Mutations in a minibinder designed against RuvC

A tyrosine on a helix of the target offered its broad aromatic ring to the binder, whose first helix lay against it. The target was the crossover junction endodeoxyribonuclease RuvC from the Parcubacteria group, and the binder was a 92-residue miniprotein. All structures and binding effects described here were computed, and none was measured in a laboratory.

Target sequence: MIILGIDPGTHRLGYSVLEYDRGAFRVLAADVIESAPKTPQNDVLERIAKDLARIIDIHKPGILALEKLFFFKNNKTAFRVSEARGVIILTGQARGLTIYEYTPLEVKMALTGYGKADKAQVQYMVKNILSLDTMPRLDDITDAMAVAITCAHRFVGERHI

Starting binder sequence: MLEKQAKKTLKNILKEAKKLIKIYKKKRKKGKKNPEEIKEAIIRIRQFIVLVRYFKRIYARVSKKNPEEAEKILKMLKKYLEELEEERKKLQ

Here is the predicted structure of the unmutated complex.
């Protein structure tokens, strides 16, 4: 199965396309979609839609997995992230992808078996599960990988239910 | 360092699995059976099994030391899985 994992953001969005087969992962693509810091929100959303559509067309994932929103102190940031999530979900839905969402707790549990895991523990597991020689340059990419791994492990858990 | 972190993670997985089973058994004694909660518990135990298998492989490649702890944990997790699957079938 091929999974597109997303770490949503405003001007920078991490993504990872993972192929999962028989307990082994292969990284097909992993990077960020980003816009300059003062880019108008409508142009940010258009960039996300275009870049995700291209990624989906190239790699043909069947699943889009993204992290659920968590609390923001800044309402403006929360609204902007929600708009980006809407574009991400619509882009995947329009291309026939099945959409799954996971909380930060679910990601930590799926990666480490421990709901109070810190970021370093999650990153350690991403590196080892994917057999990465070096860590991605940006945490957003690693976080997107963690979401995709969570999705793959969830499907293994559901296989006989 | 890799070996220490892996042992810590394996101990955490076992602790969380025991906690999950204890909570389920407490609810069963009170007659509070919920098919969706049993289904979720099964999914979590299977996820733990996947993680322990990764550590078993990692240990074999990196340290050439002692998959036995991981194998012991796998046996316990599979026993918990069987127990939960039997209970799920009784509710269907």
């Amino acid at each position: 199965m091929i999974i597109l994992g997303i770490d949503p953001g405003t001007h920078r969005l991490g993504y990872s396309v993972l192929e999962y087969d028989r307990g082994a992962f292969r990284v097909l693509a992993a990077d960020v979609i980003e816009s300059a810091p003062k880019t108008p929100q409508n142009d940010v959303l258009e960039r996300i839609a275009k870049d995700l559509a291209r990624i989906i067309d190239i790699h043909k994932p069947g699943i889009l997995a993204l992290e659920k929103l968590f609390f923001f102190k800044n309402n403006k940031t929360a609204f902007r992230v929600s708009e980006a999530r809407g574009v991400i979900i619509l882009t995947g839905q329009a291309r026939g992808l099945t959409i799954y969402e996971y909380t930060p707790l679910e990601v930590k549990m799926a990666l480490t078996g421990y709901g109070k895991a810190d970021k370093a523990q999650v990153q350690y597991m991403v590196k080892n599960i994917l057999s990465l020689d070096t860590m991605p340059r940006l945490d957003d990419i690693t976080d997107a990988m963690a979401v995709a791994i969570t999705c793959a492990h969830r499907f293994v858990g559901e296989r006989h239910i | 360092m890799l070996e220490k972190q892996a042992k810590k993670t394996l101990k955490n997985i076992l602790k969380e699995a025991k906690k999950l089973i204890k909570i389920y058994k407490k609810k069963r004694k009170k007659g509070k059976k919920n098919p969706e909660e049993i289904k979720e518990a099964i999914i979590r135990i299977r996820q733990f099994i996947v993680l322990v298998r990764y550590f078993k492989r990692i240990y074999a490649r990196v340290s050439k030391k002692n998959p036995e702890e991981a194998e012991k944990i796998l046996k316990m997790l599979k026993k918990y899985l069987e127990e939960l699957e039997e209970e799920r079938k009784k509710l269907q």

Below, every residue numbered above 100 belongs to the target, and all others, including those mutated, belong to the binder. Helix 1 of the binder initially ran from that tyrosine, Tyr124, to Tyr114. Helix 2 covered Met109 to Gly113, Met125, Asn128 and Ile129, and extended along the stretch from His153 to Ile161. Each variant was made from, and compared with, the running best, which at first was the starting design.

With p.Val50Tyr+p.Leu51Lys, predicted binding weakened sharply. On helix 2, Val50 had rested on His153, and Leu51 on Ala110, Leu111 and Thr112. The variant could not be placed reliably on the target. A bulky ring may have crowded the interface, or lysine may have brought a charge into a largely nonpolar patch.

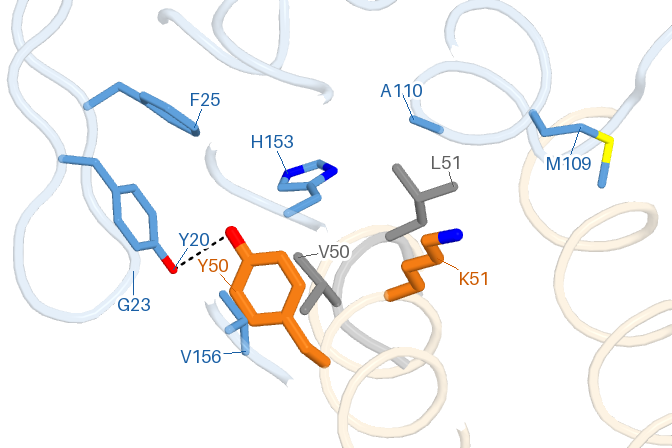
p.Val50Tyr+p.Leu51Lys near target Ala110 and His153, with old side chains in gray, new ones in orange and target residues in blue. In every panel, a dashed line is a polar contact in that particular model; the text goes by what most predictions agree on, which may be fewer bonds.

Modelled binding after p.Leu2Met+p.Gln5Trp was on par with that of the running best. Early in helix 1, Met2 lay against Tyr124 as leucine had, while Trp5 kept glutamine's contact with Tyr124 and also reached Gln121 and Met125. A large ring was apparently tolerated here, but the pair brought no net gain and was not kept.

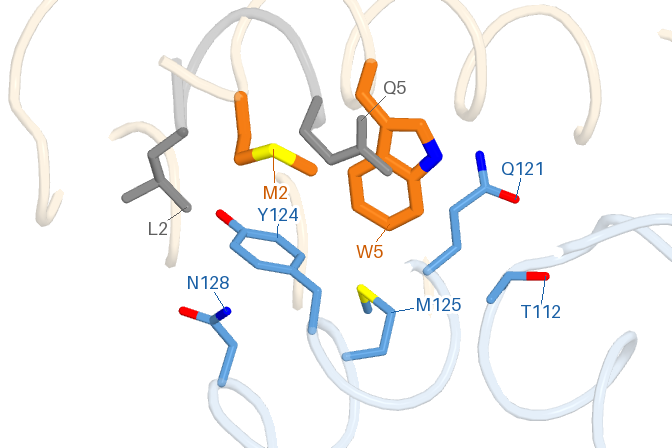
p.Leu2Met+p.Gln5Trp beside target Gln121, Tyr124 and Met125.

After p.Gln5Ile+p.Arg46Asn, the predicted affinity was higher, and this variant became the running best. Ile5 added Ala120 and Gln121 to the Tyr124 contact, and nearby Thr9 gained a hydrogen bond to Gln121. On helix 2, Asn46 preserved arginine's hydrogen bond to the Gly157 backbone and its contacts with Gly157 and His160. Closer nonpolar packing or a less flexible hydrogen bond donor could each have helped.

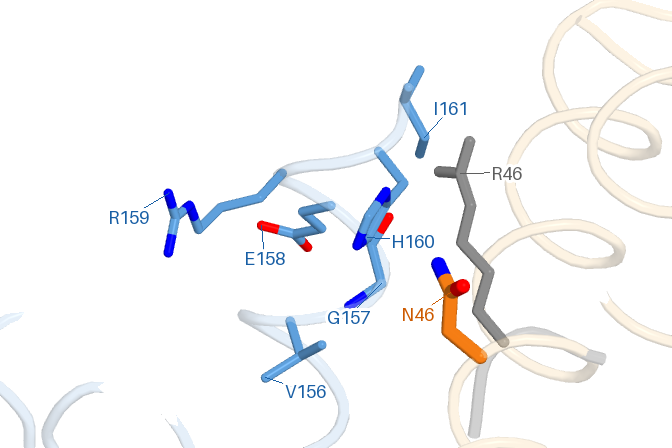
p.Arg46Asn beside target Gly157 and His160.

In the models, p.Leu51Phe+p.Arg61Leu appeared to compromise binding severely. Leu51 had sat against Leu111 and Thr112, and Arg61, farther along helix 2, had hydrogen-bonded to Asn128. No dependable binding mode emerged. A leucine side chain cannot make that bond, and phenylalanine may have been too large for position 51.

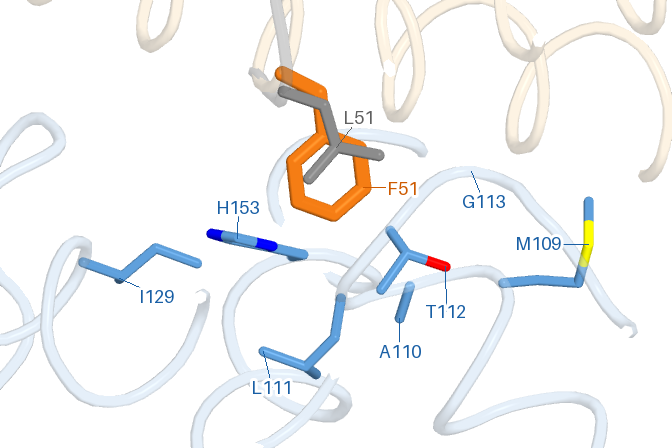
p.Leu51Phe near target Leu111 and Thr112.

The computed interaction made by the p.Ala6Asn+p.Ile58His variant lost much strength against the running best. Ala6 had touched Tyr124, whereas Asn6 found no lasting partner, and His58 met His153 in place of isoleucine's Tyr124 and Asn128. The binder shifted, losing the Lys8–Asp118 salt bridge and the Thr9–Gln121 hydrogen bond. Polar groups seemed poor substitutes for the hydrocarbon around the tyrosine.

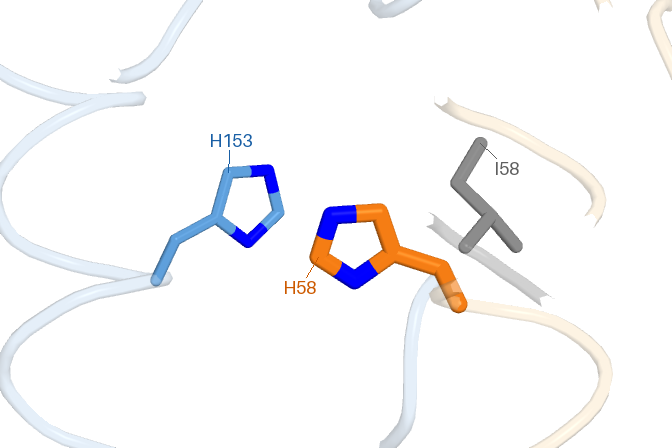
p.Ile58His beside target His153, with the old binder overlaid on the new pose.

In this binder, p.Ala6Met+p.Ile13Asn boosted predicted binding, and both mutations were carried forward. Met6 kept alanine's contact with Tyr124, offering the ring a longer nonpolar side chain. Farther along helix 1, where Ile13 had leaned on Thr112, Asn13 hydrogen-bonded to its backbone. The amide thus had a partner to offset its removal from water, although either mutation might account for the gain.

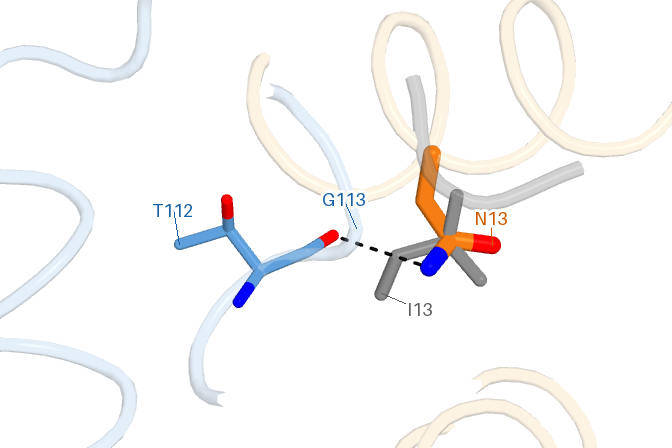
p.Ile13Asn beside target Thr112 and Gly113.

With p.Ile42Met+p.Ile43Arg, modelled binding weakened greatly. Met42 retained isoleucine's contact with Ile161. Ile43, on helix 2, had nestled among Arg154, Glu158 and Ile161; Arg43 formed a salt bridge with Glu158 but brought its positive charge close to Arg154. Repulsion may have outweighed the new pairing. The hydrogen bond from the terminal Gln92 to the His160 backbone also disappeared.

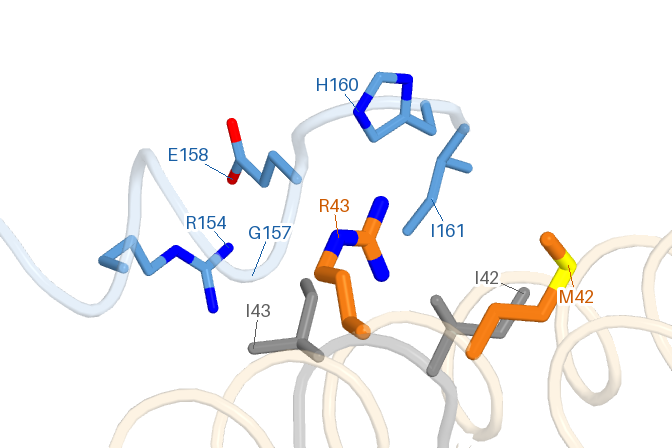
p.Ile42Met+p.Ile43Arg near target Arg154, Glu158 and Ile161.

Predicted binding after p.Glu40Ala+p.Ile43Ser was far worse than that of the running best. Ala40 could not replace glutamate's salt bridge with Arg154, and Ser43 only grazed Gly157 and Glu158, giving up Arg154 and Ile161. The smaller side chains probably left this end of helix 2 with too little grip.

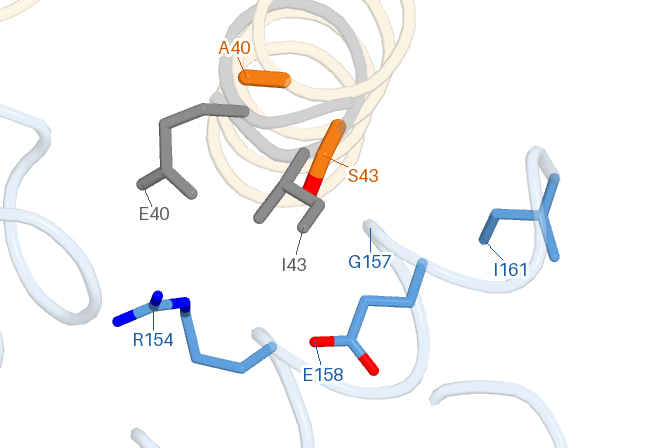
p.Glu40Ala+p.Ile43Ser near target Arg154, Gly157 and Glu158.

After p.Met6Tyr+p.Ile43Ser, the computed affinity was much lower. The variant had no well-defined position on the target, so its contacts could not be interpreted. Serine presumably again underfilled the space held by Ile43, and a rigid ring may have fitted less easily against Tyr124 than Met6 had.

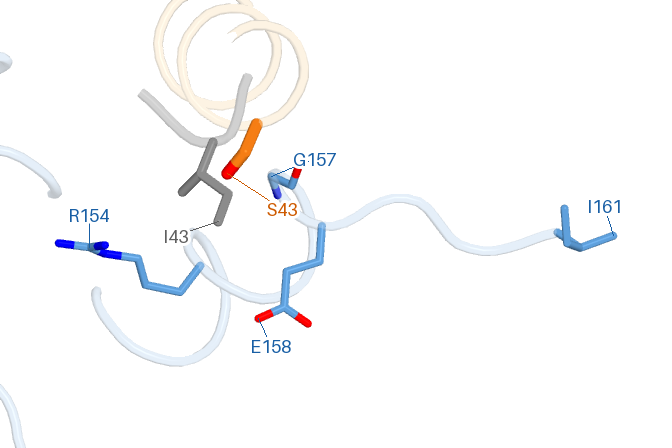
p.Ile43Ser near target Arg154, Glu158 and Ile161.

According to the predictions, p.Glu16Ala+p.Glu40Asp appeared to compromise binding heavily. Glu16, on helix 1, had lain across Gly113 and Tyr114, whereas Ala16 merely brushed Gly113. Asp40 kept the negative charge but lost the salt bridge with Arg154, which suggested that reach mattered as well as charge.

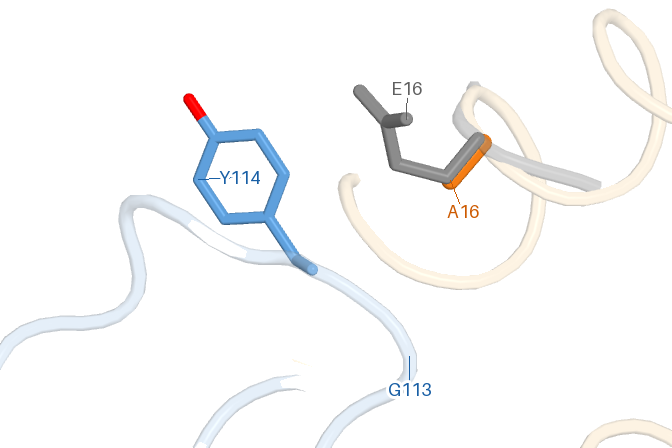
p.Glu16Ala beside target Gly113 and Tyr114.

The modelled interaction made by the p.Thr9His+p.Ile43Met variant lost considerable strength against the running best. Thr9 had fitted against Thr112 and Met125 while bonding to Gln121. His9 spread farther, with hydrogen bonds to Tyr114 and the Gln121 backbone, but the Lys8–Asp118 salt bridge and the Ile5–Ala120 contact vanished. Met43 no longer touched Ile161. The new bonds may have come at the expense of neighboring interactions.

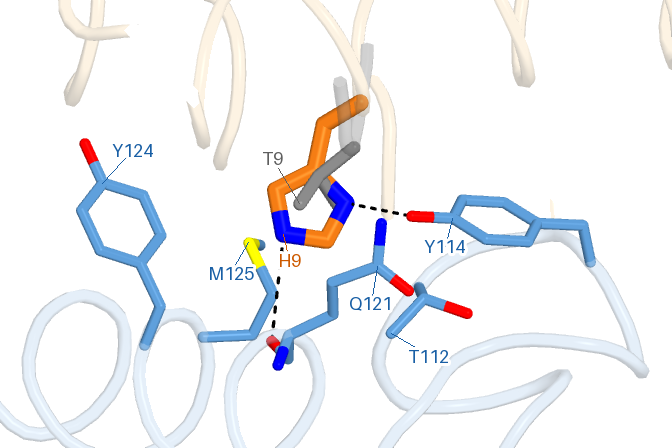
p.Thr9His among target Thr112, Tyr114, Gln121 and Met125.

In this binder, p.Ile42Phe+p.Ile43Glu reduced predicted binding, though not drastically. Phe42 did not maintain isoleucine's contact with Ile161, and Glu43 exchanged nonpolar packing for a negative charge near Glu158. Flanked by Arg154 and Glu158, position 43 seemed to face repulsion with a charge of either sign.

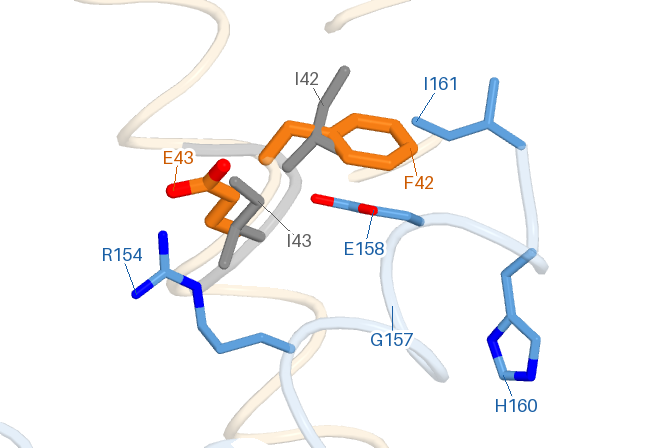
p.Ile42Phe+p.Ile43Glu near target Arg154, Glu158 and Ile161.

With p.Ile42Phe+p.Asn46Arg, computed binding weakened markedly. This time Phe42 stayed on Ile161. Arg46 still touched Gly157 and His160 but lacked asparagine's backbone hydrogen bond, and Gln92 lost its bond to His160. Arginine had bonded to Gly157 in the starting design, so its difficulty here may have depended on the bulky neighbor.

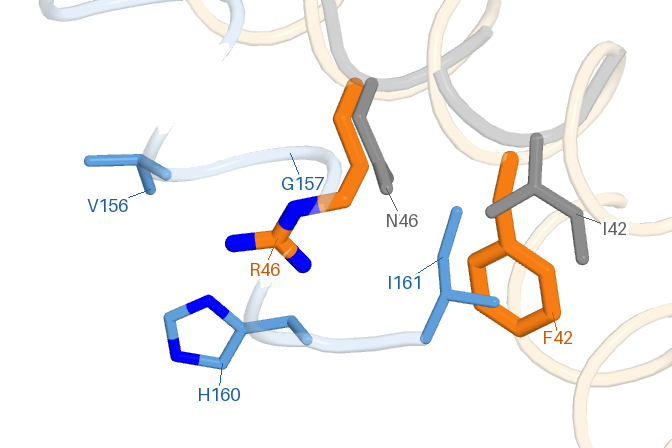
p.Ile42Phe+p.Asn46Arg near target Gly157, His160 and Ile161.

Modelled binding after p.Gln47Pro+p.Val50Ala was much worse than that of the running best. Pro47 settled against Ala110, His153 and Arg154, which glutamine had only skimmed, and Ala50 kept valine's contacts with His153 and Val156. However, the binder moved, and Lys8 parted from Asp118 and Gln121. Proline lacks the backbone amide hydrogen that a helix needs and may have distorted helix 2, while alanine offered less bulk.

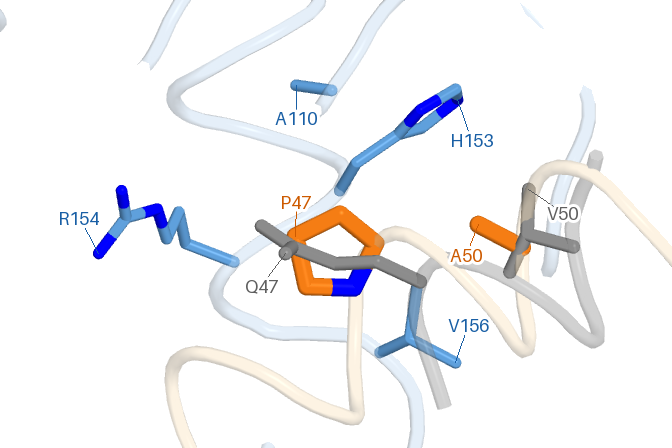
p.Gln47Pro+p.Val50Ala near target Ala110, His153, Arg154 and Val156.

After p.Thr9Met+p.Glu16Phe, the predicted affinity was far lower. Met9 extended to Tyr124 but lacked threonine's hydrogen bond to Gln121, and Phe16 lay on Met109 instead of Gly113 and Tyr114. The Lys8–Asp118 salt bridge was lost, as it had been with His9, hinting that larger side chains at position 9 unsettled helix 1.

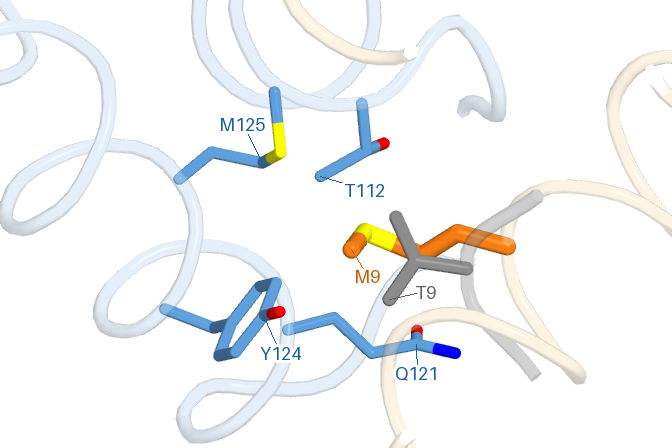
p.Thr9Met among target Thr112, Gln121, Tyr124 and Met125.

In the models, p.Leu2Glu+p.Gln47Val appeared to boost binding, and this variant became the running best. Glu2 kept leucine's contact with Tyr124 and added a salt bridge with Lys127. Val47 filled in against Ala110, His153 and Arg154, where glutamine had scarcely touched, without proline's cost to the backbone. Lys39 also gained a salt bridge with Glu158. Added charge pairing and snugger packing may both have contributed.

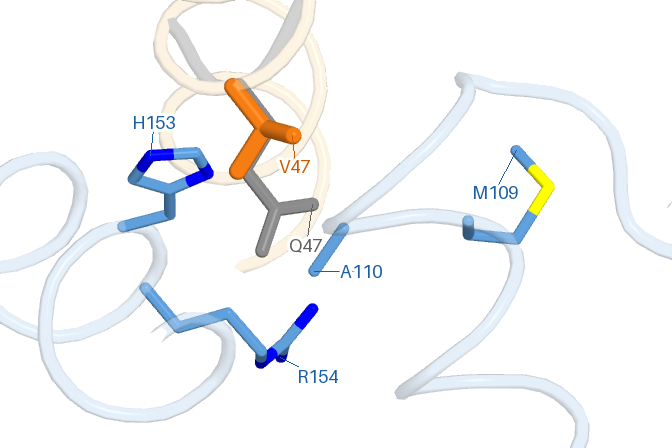
p.Gln47Val beside target Ala110, His153 and Arg154.

The best design overall therefore carried p.Leu2Glu+p.Gln5Ile+p.Ala6Met+p.Ile13Asn+p.Arg46Asn+p.Gln47Val. Its interface was modelled with confidence, and it was predicted to bind far better than the starting design.

Final binder sequence: MEEKIMKKTLKNNLKEAKKLIKIYKKKRKKGKKNPEEIKEAIIRINVFIVLVRYFKRIYARVSKKNPEEAEKILKMLKKYLEELEEERKKLQ

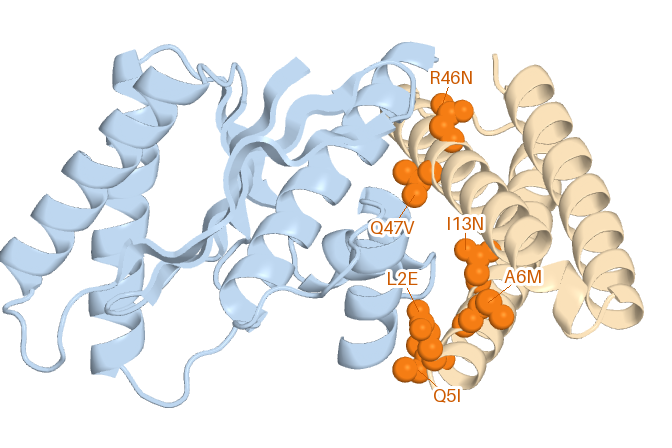
The final complex, with the target in pale blue, the binder in pale orange and side chains differing from the start as orange spheres.

Because mutations came in pairs, the preferences at individual positions remained inferences. The predictions favored aliphatic side chains around Tyr124 (Ile5, Met6 and Ile58), leucine at position 51 against Ala110 to Thr112, valines at 47 and 50 against His153, and isoleucines at 42 and 43 against Ile161. Phe48, Tyr54 and Phe55 completed this nonpolar surface but were never varied. Around it, the models favored compact polar residues (Thr9 beside Gln121, and Asn13 and Asn46 bonding to the target backbone), Glu16 against Tyr114, and Arg61 bonding to Asn128. Long charged side chains supplied the salt bridges, from Glu2 to Lys127, Lys8 to Asp118, Lys39 to Glu158 and Glu40 to Arg154. The predictions argued against charge or lost bulk at position 43, shorter side chains at 40, larger ones at 9, a charged or aromatic residue at 51, and proline within helix 2.